The target is dephospho-CoA kinase from Dysgonomonas.

Target sequence: MIRLGITGGIGSGKSTVTNIIKLLDIPVYIADIESKKLTESSPVVREKLMQAFGDNLYEGHALNKQLLASYIFNDKHKLAIANSIIHPVVDQHYCEWVKSHQHHHIVALEAAILYESGMQRLTDKVMMVYTPLEERIERTMLRDNTTREKVLERINSQLSDDEKLKLADYIVYNDERKSLIQQCIEIIENIK

Starting minibinder sequence: QSLEEKYKEVRKKFEEIYKNAKNKEEAKKEMLKVLLEWNKLSEKEGDYFLSNKALMIALEFLQ

Modelled complex:
Amino acid sequence: MIRLGITGGIGSGKSTVTNIIKLLDIPVYIADIESKKLTESSPVVREKLMQAFGDNLYEGHALNKQLLASYIFNDKHKLAIANSIIHPVVDQHYCEWVKSHQHHHIVALEAAILYESGMQRLTDKVMMVYTPLEERIERTMLRDNTTREKVLERINSQLSDDEKLKLADYIVYNDERKSLIQQCIEIIENIK
Amino acid sequence: QSLEEKYKEVRKKFEEIYKNAKNKEEAKKEMLKVLLEWNKLSEKEGDYFLSNKALMIALEFLQ
Repeated sequence: MIRLGITGGIGSGKSTVTNIIKLLDIPVYIADIESKKLTESSPVVREKLMQAFGDNLYEGHALNKQLLASYIFNDKHKLAIANSIIHPVVDQHYCEWVKSHQHHHIVALEAAILYESGMQRLTDKVMMVYTPLEERIERTMLRDNTTREKVLERINSQLSDDEKLKLADYIVYNDERKSLIQQCIEIIENIK
Repeated sequence: QSLEEKYKEVRKKFEEIYKNAKNKEEAKKEMLKVLLEWNKLSEKEGDYFLSNKALMIALEFLQ
């Protein structure tokens, strides 16, 4: 079994590539989706977040998302504490998901912050989705109904494309110059 | 055949697959076959925009 990482910067079209991988019958763990589910469903996450931020963070099993955001938005230390609680649970959940899919030759992990979170260590190969900077900005402005300046702040808060290009094993160019599906097929065939 | 005519043909084909498939997994398999046909045509003609457009149309149906 090969564990394929799928990443890309804001506005790169990572989700389109993920959908191609799914079409090729490769199961995909989408870290952002599963992380959000786990903050509400995991007793371990709930108990530790309540211990760190207070009992009012949850009403029963329901996370007060606005309250959590208010703690971590402008506080790097509180963000680090939250991540130290959430990430190990997500990592373990992903590992158990991999075990339940061990009959597949390839499984995929999709994460926007694959390198920044350290989750690349749970993969064997990484595929980066690349889109030219100006197109990334335009897509994100339209999608999020926001300004160029705010998009650039988000882009600059992550590892640069240049850094990710050096780290990734494969690049999918989403720049309208190559077929996306052909590139994905070639990468999958190369992985073995 | 114009690019617009090709897109209309692809859209109509995906619509038929979506309507006739008994479930989403069958629709995915049939749409993948069409995408691979269009991908081969796009490479032969050197027109990668067609292949990517067909993909986006298929994903509209499969959401």

Every structure described here, and every gain, loss or lack of change in binding, is computed rather than measured.

Is the M56R variant predicted to bind the target more strongly than the starting design? No, it appears comparable, so the starting design remains the best so far. Met56, on the binder's third helix, only grazes the target's Thr16. Arginine forms a salt bridge with the target's Glu176, but binder Ser51 loses its hydrogen bond to target Ser179, which may cancel the gain.

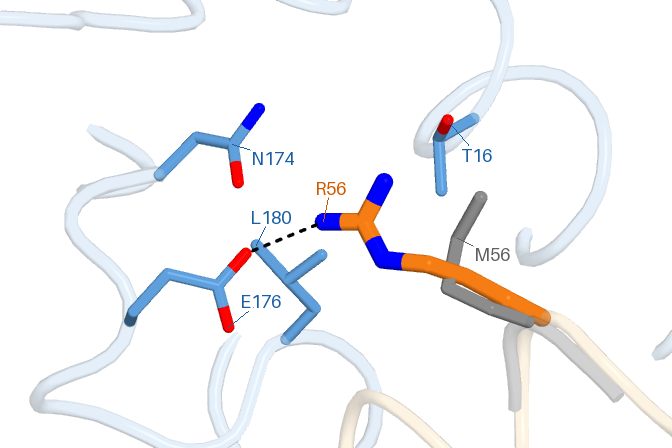
M56R near the target's Thr16 and Glu176, with the old side chain in gray, the new one in orange and target residues in blue. The close-ups each come from a single predicted structure, whose polar contacts are dashed; only those that persist from model to model count as bonds in the text.

True or false: K28V, N39H and L55S together would boost the binder's affinity. False; predicted affinity falls sharply. On the binder's second helix, Lys28 rests against target Leu23 and Asn39 hydrogen-bonds to target Ser179 and Gln182, while Leu55 on the third covers target Ile20 and Leu180. The variant cannot be placed reliably on the target, and no single substitution can be blamed.

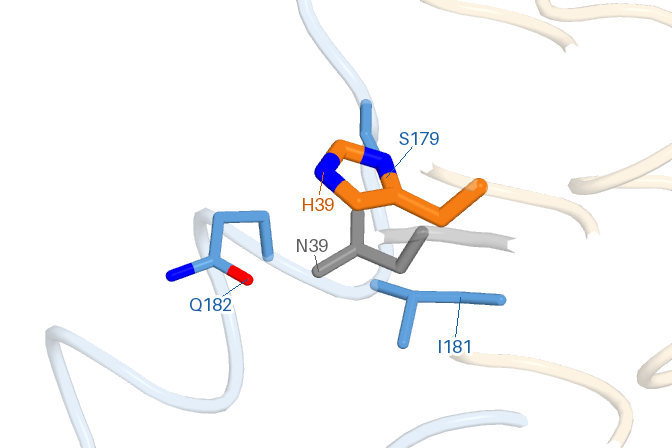
N39H beside the target's Ser179, Ile181 and Gln182.

Could L32I, E43Y and N52H together weaken the interaction? Yes, they are predicted to weaken it greatly. Originally, binder Leu32 touches target Leu24, binder Glu43 lies near the similarly charged target Glu186, and binder Asn52 hydrogen-bonds to the target backbone at Lys178 and Leu180. No dependable bound arrangement emerges for the variant, so its new contacts are unknown.

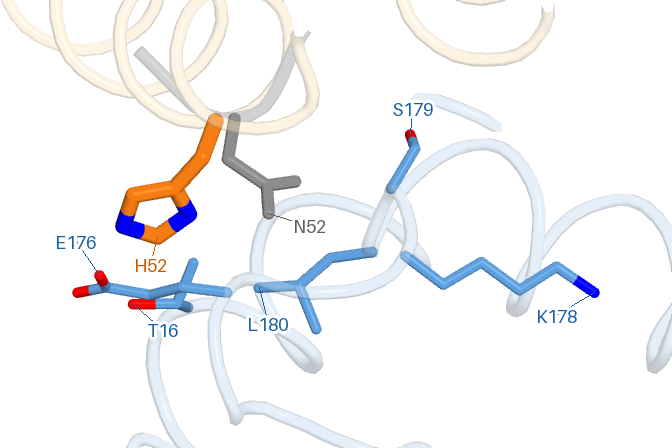
N52H with the target's Thr16, Lys178, Ser179 and Leu180.

What is your best estimate: does L36F strengthen, weaken or preserve binding? It weakens it, by this prediction. Leu36, on the binder's second helix, only brushes target Ile181 and Ile185. Phenylalanine settles against Ile185 and new contacts appear elsewhere, but binder Ser51 and Leu55 let go of target Ser179 and Leu180, respectively. The larger ring may nudge the binder away from more useful contacts.

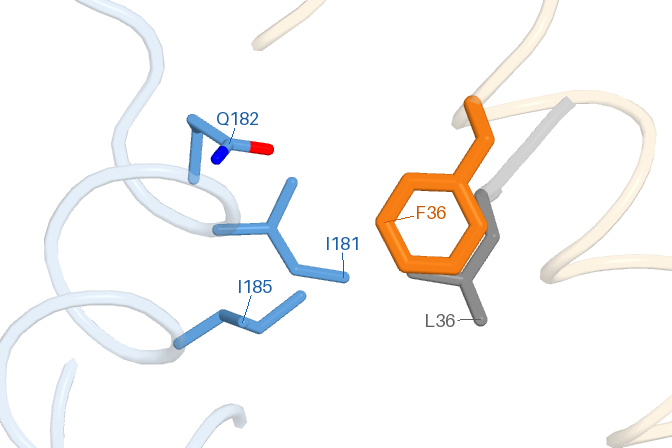
L36F next to the target's Ile181, Gln182 and Ile185.

Is the N39Q variant predicted to bind more strongly? No, it appears to bind more weakly. The binder's Asn39 hydrogen-bonds to target Ser179 and Gln182 while lying against Ile181. Glutamine touches Ile181 and Gln182 but makes neither bond, and binder Ser51 also loses its bond to Ser179. The extra methylene probably carries the amide out of position.

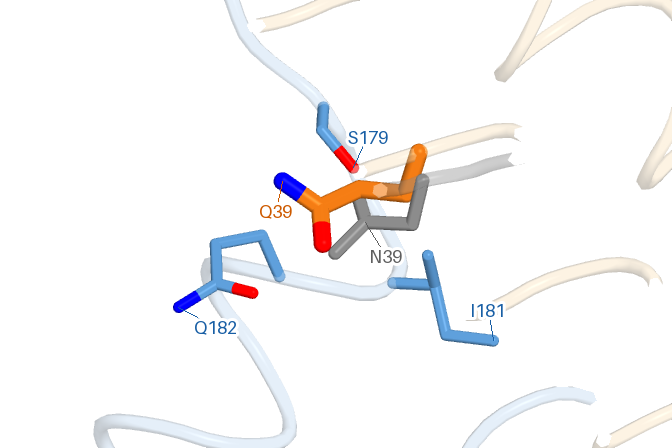
N39Q with the target's Ser179, Ile181 and Gln182.

True or false: N52H alone would raise affinity. False; computed affinity goes down. Asn52, on the binder's third helix, bonds to the target backbone at Lys178 and Leu180, whereas histidine leans on target Thr16. Binder Asn39 and Ser51 also lose hydrogen bonds to target Gln182 and Ser179, respectively. The small amide seems to fit this backbone in a way the ring cannot.

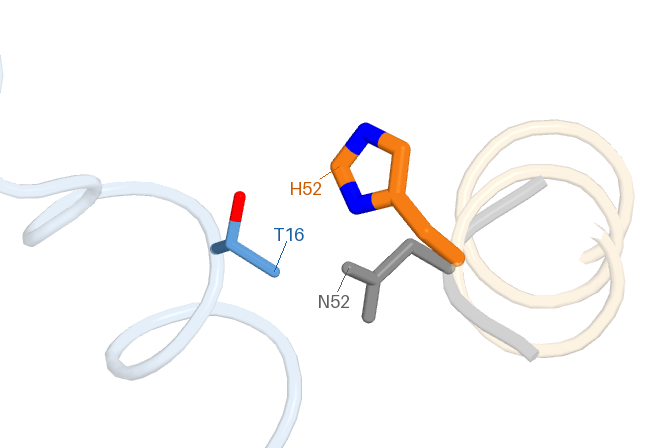
N52H near the target's Thr16, with the old binder laid onto the new pose.

Could V10I weaken the interaction? Unlikely; it is predicted to stay similar, and the substitution is not kept. Neither valine nor isoleucine at this site on the binder's first helix makes lasting contact with the target. Binder Phe49 picks up a contact with target Glu176, without evident benefit.

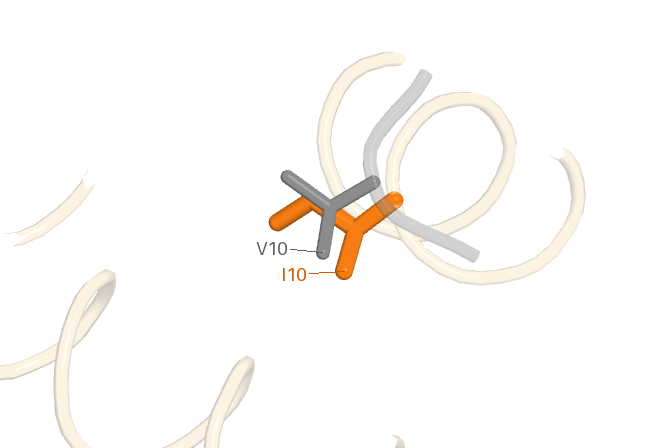
V10I, with no target residue close enough to be drawn.

Would you estimate that K28R, L32K and F49Q together strengthen, weaken or preserve binding? They strengthen it, by this prediction, and the variant becomes the best design so far. Binder Lys28 and Leu32 simply lie against target Leu23 and Leu24, respectively. Their replacements both form salt bridges with target Asp25, with Arg28 also bonding to the backbone of Leu23 and Lys32 resting on that residue. Binder position 49 has no lasting contact before or after, though its neighbor Tyr48 gains a hydrogen bond to the backbone of target Glu176. Charge pairing with Asp25 is a plausible cause, but no substitution is tested alone.

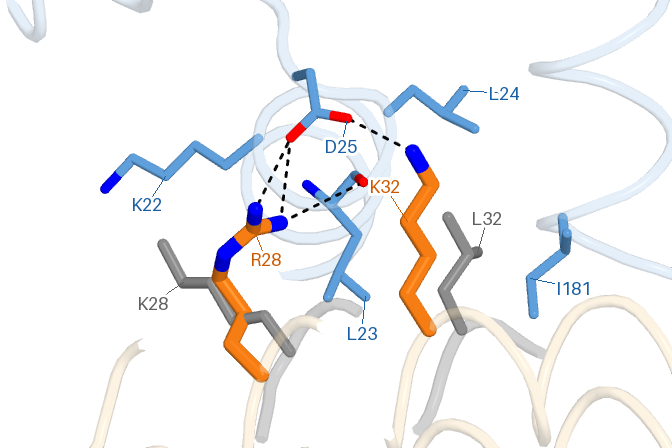
K28R and L32K with the target's Leu23, Leu24 and Asp25.

Is the L3I variant predicted to bind more strongly than this new best design? No, it appears comparable, and Leu3 stays. This position on the binder's first helix has no persistent target contact with either side chain.

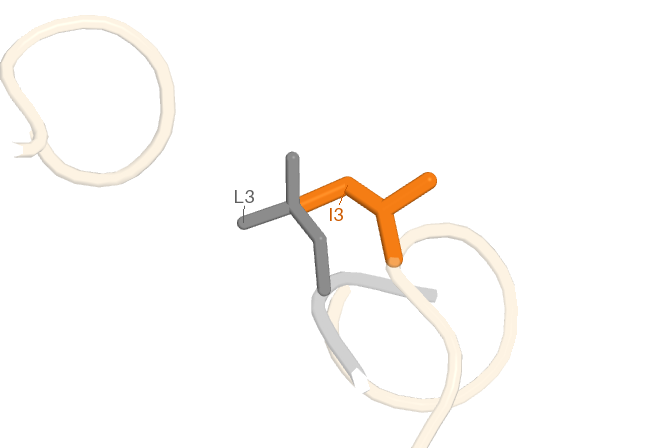
L3I, with no target residue near enough to show.

True or false: S42A would boost affinity. False; predicted affinity stays level, and Ser42 is retained. Although it sits on the binder's second helix, which meets the target, neither serine nor alanine makes a steady contact, so the hydroxyl seems to matter little.

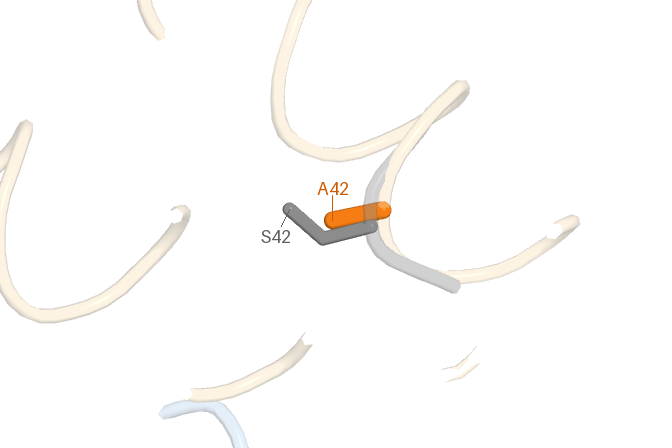
S42A, with no target residue within drawing range.

Could E43V weaken the interaction? Unlikely; it is predicted to strengthen it, and Val43 joins the best design so far. On the binder's second helix, both glutamate and valine sit against target Gln182, so the contacts alone do not explain the gain. Glu43 lies near target Glu186 in the starting design, and removing its charge may ease a repulsion.

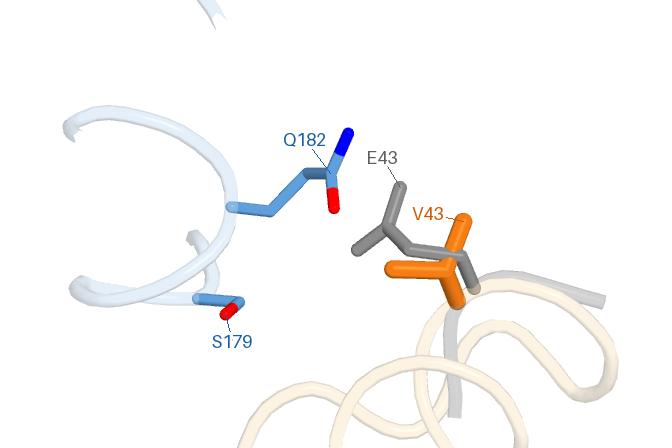
E43V beside the target's Ser179 and Gln182.

By your best estimate, does N52E strengthen, weaken or preserve binding? It weakens it greatly, according to the prediction. Glutamate keeps the hold of binder Asn52 on target Leu180 but loses the hydrogen bond to the backbone of target Lys178. A bond that binder Lys32 now makes to the backbone of target Leu23 also disappears. Asparagine both donates and accepts hydrogen bonds, while a carboxylate only accepts, and burying its charge probably adds to the cost.

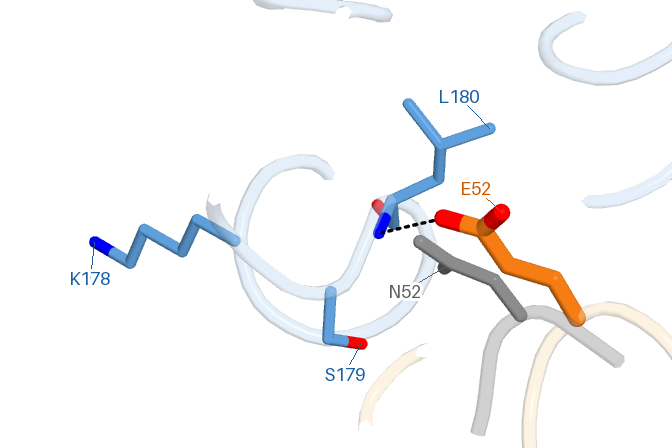
N52E with the target's Lys178, Ser179 and Leu180.

Is the N52F variant predicted to bind more strongly? No, it appears to bind more weakly. Phenylalanine still touches target Leu180 but cannot make the hydrogen bonds of binder Asn52. Binder Lys32 and Ser51 also lose their bonds to target Leu23 and Ser179. Hydrophobic contact apparently cannot stand in for the amide.

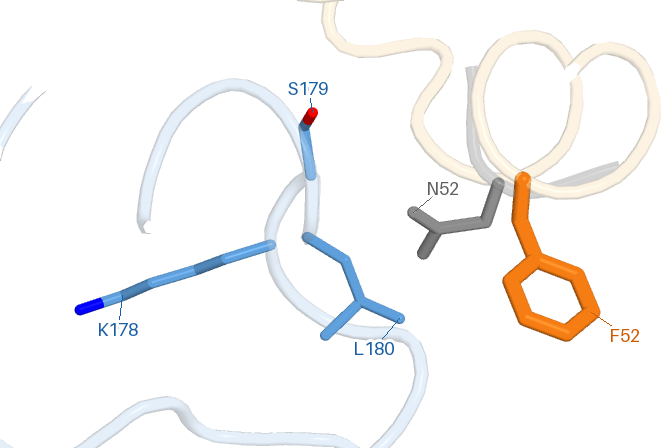
N52F alongside the target's Lys178, Ser179 and Leu180.

True or false: S51F would increase affinity. False; modelled affinity drops steeply. Ser51, on the binder's third helix, hydrogen-bonds to target Ser179. Phenylalanine instead reaches target Ile20 and Ile181, while binder Asn52 loses its bond to target Lys178 and its packing against Leu180. The ring is probably too bulky for the helix to sit closely here.

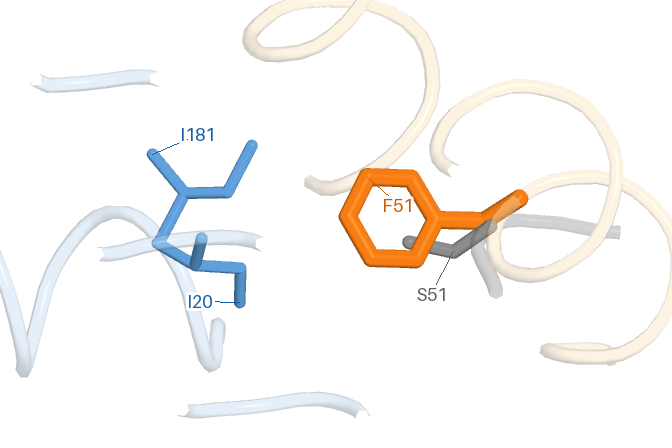
S51F with the target's Ile20 and Ile181, the old binder laid onto the new pose.

Could K32E, L35V and N39V together weaken the interaction? Yes, the predicted loss is large. In the best design so far, binder Lys32 pairs with target Asp25, binder Leu35 rests on target Ile181, and binder Asn39 bonds to target Ser179 and Gln182. The variant has no trustworthy placement on the target. Charge reversal, a shorter hydrophobic side chain and loss of the amide could each contribute.

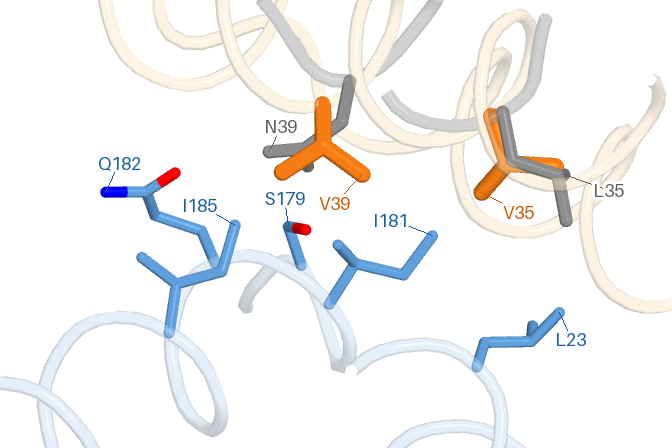
N39V and L35V near the target's Ser179, Ile181 and Gln182, with the variant laid onto the earlier design's pose.

Do you expect Y48L to strengthen, weaken or preserve binding? It weakens it, by the computed estimate. Tyr48, on the binder's third helix, lies along the target loop from Glu176 to Ser179 and hydrogen-bonds to the backbone of Glu176. Leucine touches only Lys178 in that loop, and its lack of a polar group may account for the loss.

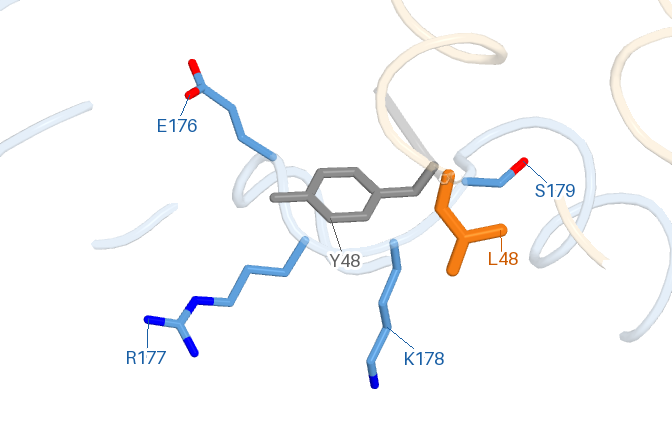
Y48L with the target's Glu176, Arg177, Lys178 and Ser179.

Is the L55P variant predicted to bind more strongly? No, it appears weaker. In the best design so far, binder Leu55 contacts target Thr16, Ile20 and Ile181. Proline trades Thr16 for target Asn19, while binder Lys32 loses its salt bridge to target Asp25 and binder Glu25 approaches that same negative charge. Proline may distort the third helix and shift the whole binder.

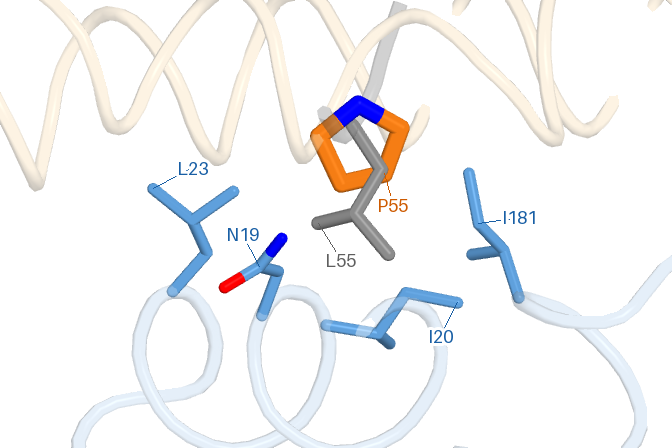
L55P near the target's Asn19, Ile20 and Ile181, with the old binder laid onto the new pose.

True or false: Y48E would boost affinity. True; predicted affinity goes up, and the substitution is kept. Glutamate gives up the contacts of binder Tyr48 with target Glu176 and Arg177, but stays against Lys178 and Ser179 and hydrogen-bonds to the backbone of Ser179. Binder Gln49 takes over the bond to the Glu176 backbone, while binder Asn39 loses some packing against target Gln182. The gain plausibly comes from neighboring polar side chains gripping the loop together.

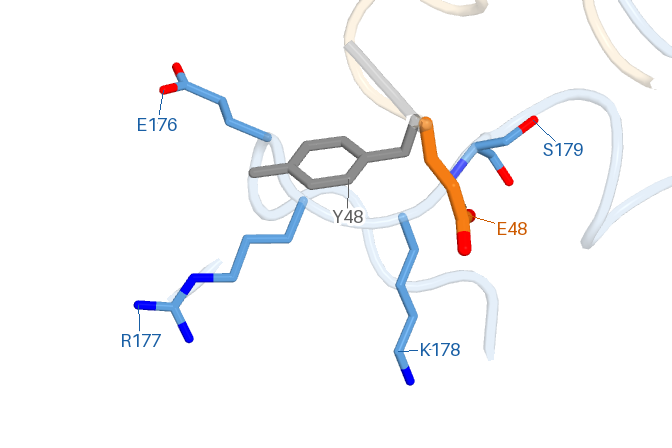
Y48E with the target's Glu176, Arg177, Lys178 and Ser179.

The best design overall carries K28R, L32K, E43V, Y48E and F49Q. It is predicted to bind far better than the starting design, and its interface is modelled with confidence.

Final sequence: QSLEEKYKEVRKKFEEIYKNAKNKEEARKEMKKVLLEWNKLSVKEGDEQLSNKALMIALEFLQ

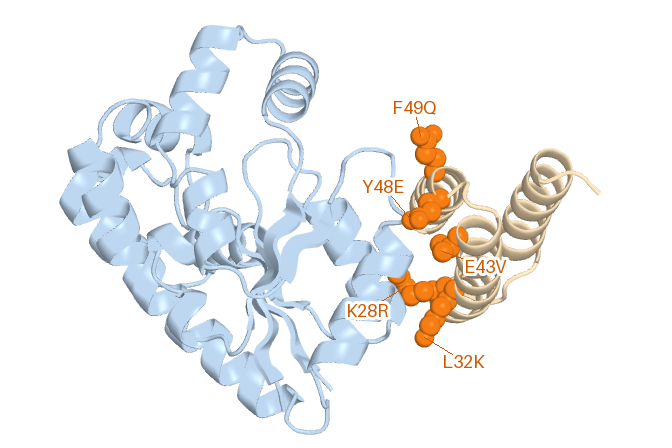
The final complex, with the target in pale blue, the binder in pale orange and the side chains that differ from the start as orange spheres.

The predictions favor a binder that offers well-placed hydrogen bonds to the target stretch from Glu176 to Gln182, especially its backbone. On the binder, that means asparagine at 39 and 52, a small serine at 51, and the polar pair Glu48 and Gln49. Around these, the favored design keeps aliphatic side chains: Leu35 on target Ile181, Leu55 on target Ile20 and Ile181, Leu59 on target Asn19, and an uncharged Val43 on target Gln182. Positive side chains at binder positions 28 and 32, near target Leu23 and Asp25, also appear favorable, although they arrive in a combined variant and only Lys32 keeps its salt bridge in the final model.

The predictions argue against lengthening the binder's Asn39, replacing Asn52 with a ring or an acid, and placing phenylalanine at 36 or 51, leucine at 48 or proline at 55. Conservative substitutions away from the interface make little difference, and added hydrophobic contact is disfavored when it costs the hydrogen bonds to the target loop.